# Mutating an antibody Fv against translation initiation factor IF-1

The target is IF-1 from Actinomycetes: MAKEGAIEVEGRIIEPLPNAMFRVELDNGHKVLAHISGKMRQHYIRILPEDRVVVELSPYDLTRGRIVYRYK

The starting Fv is: VH: EVQLVQSGAEVKKPGESLKISCRGSGYTSKVNLIGWVRQMPGKGLEWMGIINMSNSDARYSPSFQGQVTISADKSINTAYLQWSSLKASDTAMYYCARLTLSSKYLTQSLEYWGQGTLVTVSS VL: DIQMTQSPSSLSASVGDRVTITCRASQSVGNNLNWYQQKPGKTPKLLIYAASSLQSGVPSRFSGSGSGTDFTLTISSLQPEDFATYYCQQMILEKGSSFGQGTKVEIK

The site combines strand residues, including target Ile7, Val9, Leu26 and His30, with loops carrying target Glu4 to Ala6, Asp27 and Asn28, and Pro59 to Leu62. Initially, CDR-H2 and CDR-L3 gather around target Tyr60, while CDR-H3 reaches target Ile7, Asn28, His30 and Leu62.

Binder residues are labelled heavy or light and numbered sequentially along each chain. All structures and effects here come from a computational model of the interface, not from measurements. Each trial mutates the incumbent, the best design so far, and is compared with it.

## Trial 1: heavy Leu101Phe, Ser103Tyr, Lys104Phe and Gln108Trp

These four aromatics are predicted to boost binding and are carried forward. Heavy Phe101 adds target Leu62 to its packing against Ile7. Heavy Trp108 keeps glutamine's hydrogen bond to the target Pro59 backbone while covering more nonpolar surface. Heavy Tyr103 lies against target Val9 and hydrogen-bonds to the Asp27 and Asn28 backbones, whereas serine bonded only through its main chain. Larger side chains plausibly fill this surface better, though no mutation can be credited alone.

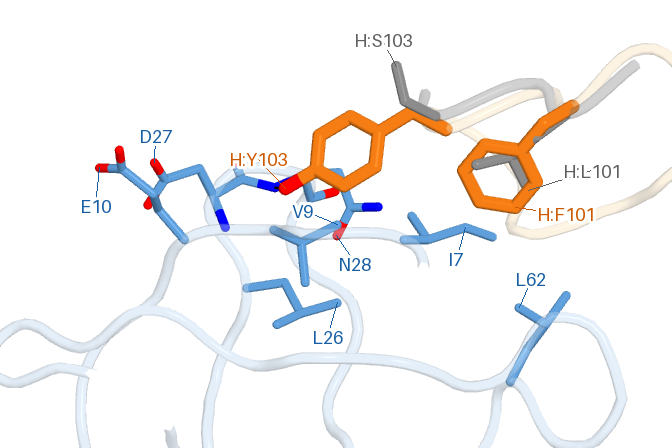
Heavy Ser103Tyr and Leu101Phe near target Ile7, Val9, Asn28 and Leu62, with old side chains gray, new ones orange and target residues blue. Here and below, any dashes link polar atoms that lie close in one sampled model; the text follows the consensus of the predictions, so the two can differ.

## Trial 2: heavy Val31Met

This variant is expected to be a much weaker binder. In CDR-H1, methionine touches target Ile7 as valine does, but heavy Tyr103 loses its side-chain hydrogen bonds to target Asp27 and Asn28. The longer residue may disturb how CDR-H3 sits.

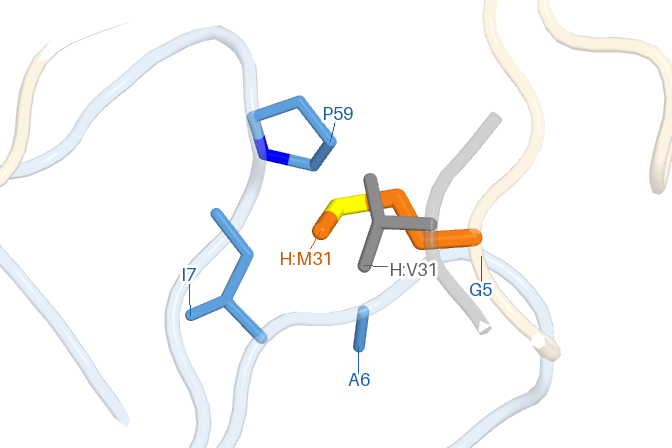
Heavy Val31Met beside target Gly5, Ala6, Ile7 and Pro59.

## Trial 3: light Glu94Leu

The mutation is predicted to boost binding, and it joins the incumbent. Glutamate places a negative charge beside target Asp61. Leucine keeps both the packing there and the main-chain hydrogen bond with target Tyr60, so relief of charge repulsion is the likely explanation.

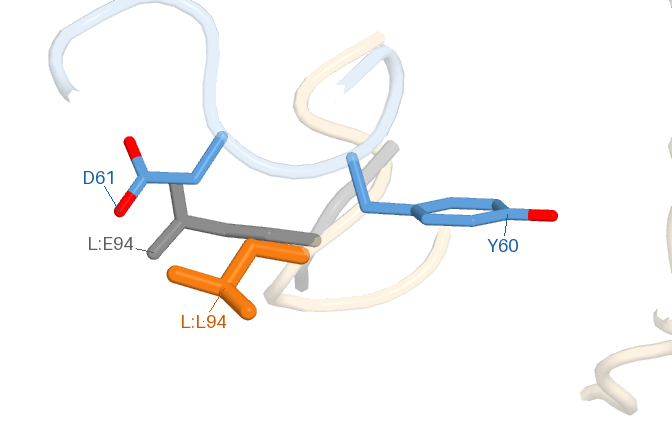
Light Glu94Leu beside target Tyr60 and Asp61.

## Trial 4: heavy Leu33Lys, Phe101Leu and Tyr103Phe; light Leu94Lys

A far weaker binder is expected. The model cannot place it reliably, so its contacts are unknown. Possible costs include a charge where heavy Leu33 meets target Pro59, and removal of the hydrogen-bonding hydroxyl of heavy Tyr103.

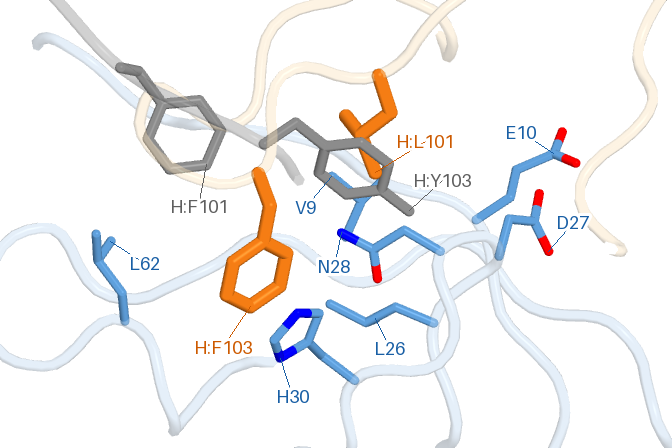
Heavy Tyr103Phe and Phe101Leu with target Val9, Asp27, Asn28 and Leu62.

## Trial 5: heavy Met53Leu

Predicted binding is essentially unchanged, and methionine stays. Neither side chain at this CDR-H2 position touches the target consistently, which fits the result.

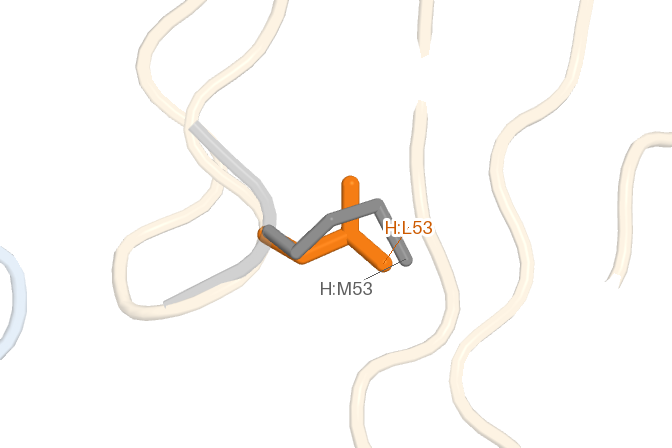
Heavy Met53Leu, with no target residue near enough to draw.

## Trial 6: heavy Tyr103Lys and Phe104Lys; light Leu93Val and Leu94Gly

Together these are predicted to diminish binding. Heavy Lys103 still meets target Val9, but trades tyrosine's side-chain hydrogen bonds for bonding to the target Glu8 backbone. Light Gly94 loses the main-chain bond with target Tyr60, perhaps because glycine loosens the loop, and heavy Trp108 loses its bond to target Pro59.

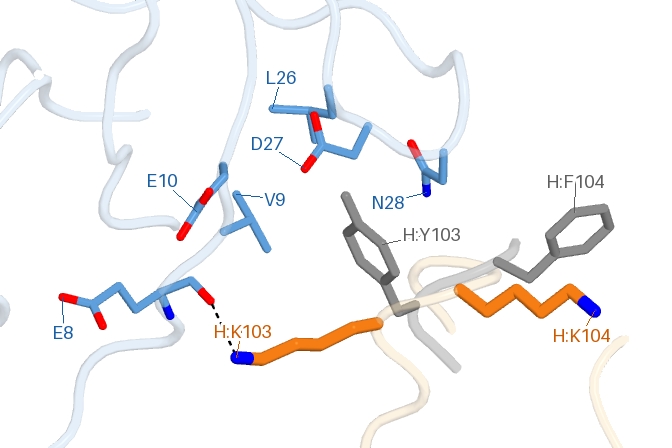
Heavy Tyr103Lys and Phe104Lys near target Glu8, Val9, Asp27 and Asn28.

## Trial 7: heavy Ser54Asn and Phe101Leu; light Leu94Lys and Lys95Tyr

Binding is expected to stay about level, so the incumbent remains. Light Lys94 forms a salt bridge with target Asp61, while the smaller heavy Leu101 gives up target Ile7, and these effects may cancel. Heavy Asn54 shifts from target Glu4 to Gly5. Because two mutations recur from trial 4, suspicion for that result falls more on heavy Leu33Lys or Tyr103Phe.

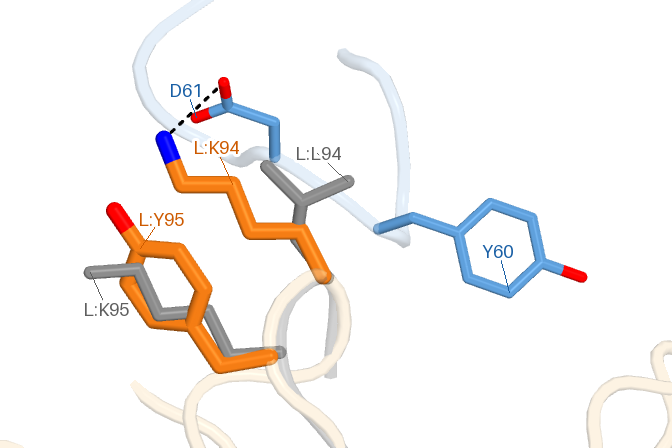
Light Leu94Lys and Lys95Tyr with target Tyr60 and Asp61.

## Trial 8: heavy Val31Leu, Asn52Phe, Phe104Thr and Leu106Ile

This set is predicted to diminish binding sharply. Heavy Ile106 touches more of the target, but heavy Leu31 loses target Ala6, and the salt bridge from framework residue heavy Lys74 to target Glu4 disappears. As in trial 2, enlarging heavy Val31 coincides with poorer hydrogen bonding by heavy Tyr103.

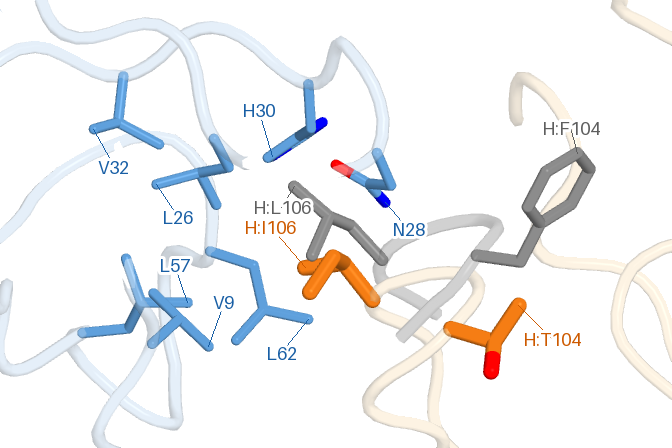
Heavy Leu106Ile and Phe104Thr near target Leu26, Asn28, His30 and Leu62.

## Trial 9: heavy Asn52Leu, Ser54Asp, Leu106Met and Thr107Leu

The result is expected to be a stronger binder and becomes the incumbent. Heavy Leu52 rests against target Gly5, Pro59 and Tyr60, which asparagine only grazes, and heavy Asp54 adds target Gly5. Flexible heavy Met106 keeps target Leu26 and His30 while reaching Asn28 and Leu62; heavy Leu107 remains peripheral. Broader packing probably outweighs heavy Trp108 losing target Leu62.

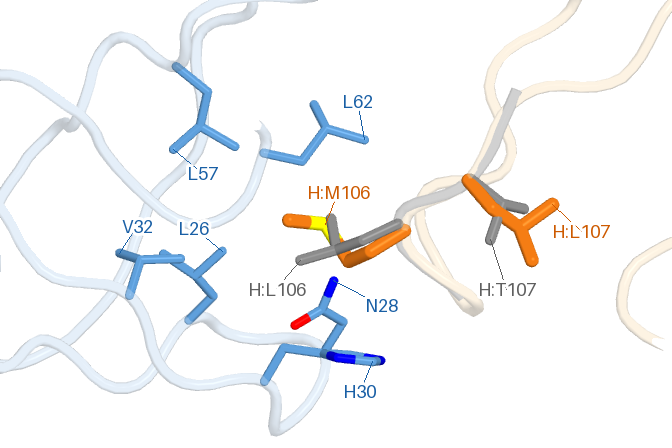
Heavy Leu106Met and Thr107Leu near target Leu26, Asn28, His30 and Leu62.

## Trial 10: heavy Lys30Leu, Asp54Thr and Phe104Tyr; light Leu93Arg

Here the prediction is a weaker binder. Light Arg93 exchanges packing against target Tyr60 for a salt bridge with Asp61, and heavy Leu30 gains a main-chain bond to target Gly5. However, heavy Leu52 leaves target Gly5 and Pro59, and heavy Tyr103 releases target Asp27. The new polar contacts apparently do not compensate.

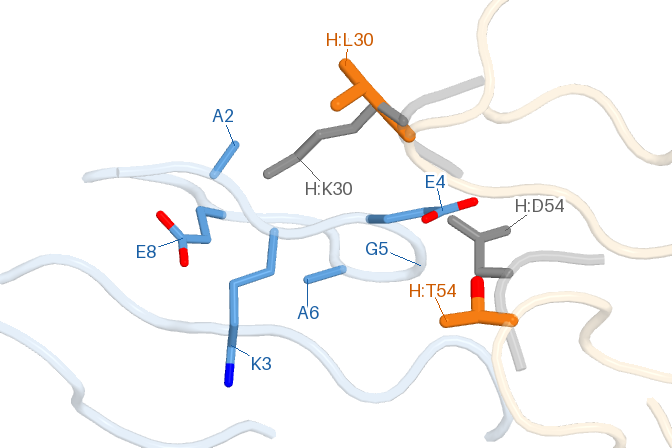
Heavy Lys30Leu and Asp54Thr near target Glu4, Gly5 and Ala6.

## Trial 11: heavy Leu33Ser, Asp57Gln and Phe101Thr; light Leu93Phe

These mutations are predicted to diminish binding greatly. No dependable structure emerges to explain why. In the incumbent, heavy Asp57 and light Leu93 hold target Tyr60, and heavy Phe101 spans target Ile7 and Leu62, so both regions could suffer.

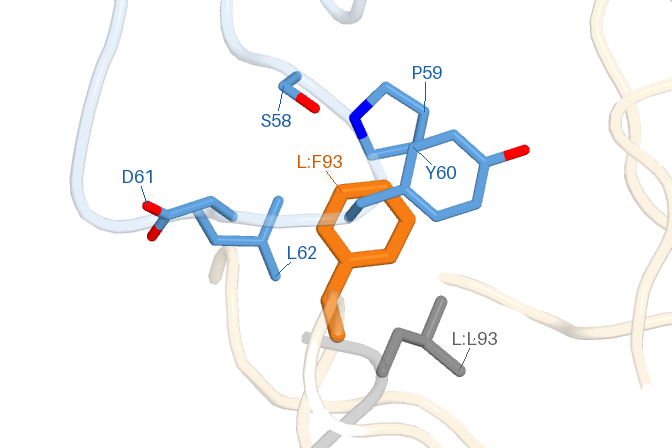
Light Leu93Phe, overlaid on the incumbent's pose, near target Pro59, Tyr60 and Asp61.

## Trial 12: heavy Val31Gln, Leu52Val, Leu107Phe and Trp108Phe

The variant is expected to be a far weaker binder. Heavy Gln31 loses target Gly5 and Ala6, and the shorter heavy Val52 retains only target Tyr60. Heavy Phe108 still covers nonpolar surface but lacks the ring NH that lets tryptophan hydrogen-bond to the target Pro59 backbone.

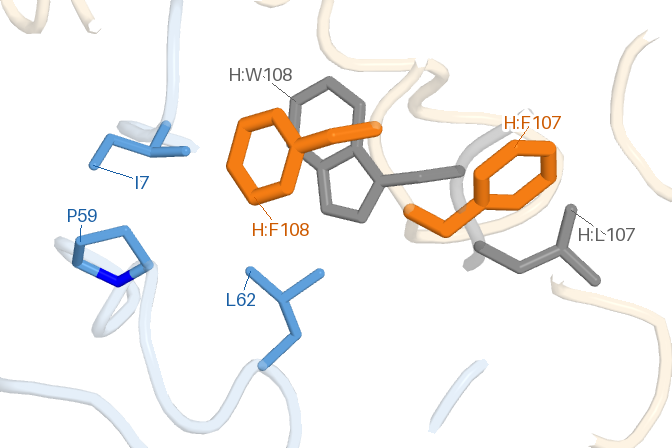
Heavy Trp108Phe and Leu107Phe with target Ile7, Pro59 and Leu62.

## Trial 13: heavy Leu33Phe, Asp54Val, Arg59Asp and Tyr103Glu

Predicted binding diminishes steeply. Heavy Phe33 settles against target Pro59 and Tyr60 while heavy Leu52 loses its packing, suggesting competition for space. Heavy Asp59 lacks arginine's contact with target Tyr60, and heavy Glu103 keeps only the main-chain bond to target Asn28.

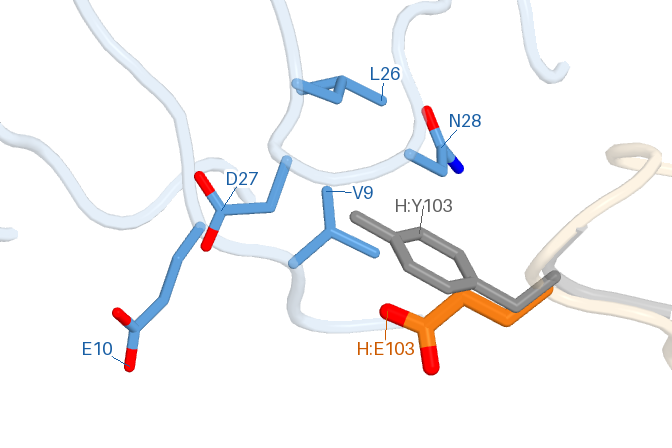
Heavy Tyr103Glu near target Val9, Glu10, Asp27 and Asn28.

## Trial 14: heavy Leu33Phe, Asp54Phe and Tyr103Ser; light Leu93Ile

A much weaker binder is expected from this combination. Heavy Phe54 and light Ile93 preserve their predecessors' contacts, but heavy Ser103 forfeits tyrosine's packing and side-chain bonds. With heavy Phe33 present, heavy Leu52 again loses target Gly5 and Pro59, which is consistent with crowding.

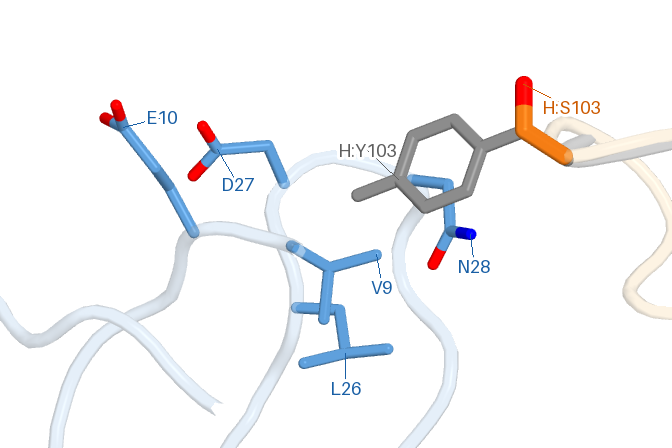
Heavy Tyr103Ser near target Val9, Asp27 and Asn28.

## Trial 15: heavy Leu52Trp, Asp54Glu, Asp57Glu and Phe101Ile

This group is predicted to diminish binding substantially. Heavy Trp52 keeps target Pro59 and Tyr60 but misses Gly5, heavy Glu54 disengages, and heavy Lys74 loses its salt bridge with target Glu4. Heavy Ile101 also gives up target Ile7. The common thread seems to be a poorer fit along the target's N-terminal stretch.

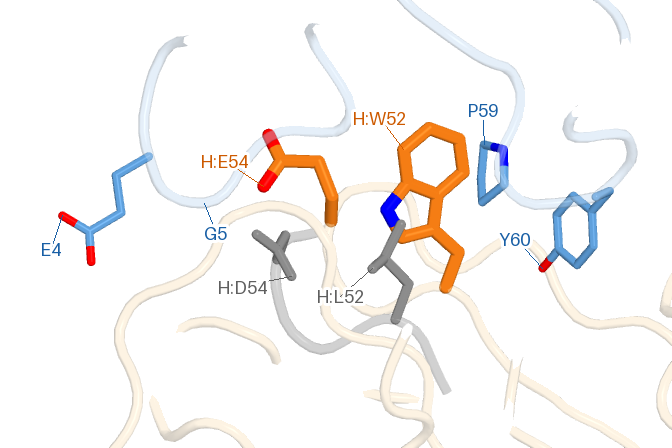
Heavy Leu52Trp and Asp54Glu with target Glu4, Gly5, Pro59 and Tyr60.

## The final design

The best design overall is the incumbent from trial 9: VH: EVQLVQSGAEVKKPGESLKISCRGSGYTSKVNLIGWVRQMPGKGLEWMGIILMDNSDARYSPSFQGQVTISADKSINTAYLQWSSLKASDTAMYYCARLTFSYFYMLWSLEYWGQGTLVTVSS VL: DIQMTQSPSSLSASVGDRVTITCRASQSVGNNLNWYQQKPGKTPKLLIYAASSLQSGVPSRFSGSGSGTDFTLTISSLQPEDFATYYCQQMILLKGSSFGQGTKVEIK

It combines the mutations of trials 1, 3 and 9. Its interface is modelled with confidence, and it is expected to be a much stronger binder than the starting Fv.

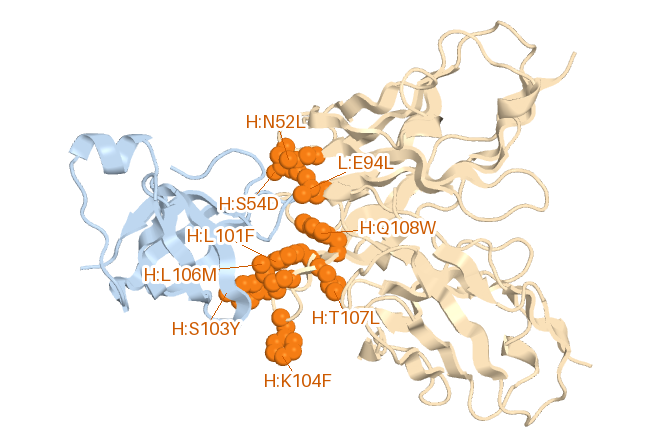
The final complex, with the target pale blue, the binder pale orange and mutated side chains as orange spheres.

## What this target wants

The predictions favor large CDR-H3 side chains that cover nonpolar surface and, where possible, hydrogen-bond to exposed backbone. Heavy Phe101 spans target Ile7 and Leu62, heavy Tyr103 engages target Val9, Asp27 and Asn28, heavy Met106 lies against target Leu26 and His30, and heavy Trp108 bonds to target Pro59. These preferences rest on grouped mutations, so individual contributions are uncertain.

Near target Gly5, moderate size is favored: valine at heavy 31 and leucine at heavy 52. The preferred design also keeps heavy Asp57, heavy Arg59 and light Leu93 around target Tyr60, and heavy Lys74 paired with target Glu4. Beside target Asp61, leucine suits light 94, and lysine may be tolerated.

Single mutations argue against glutamate at light 94 and methionine at heavy 31. More tentatively, the predictions disfavor replacing heavy Leu33 or Tyr103, or putting an aromatic ring at heavy 52.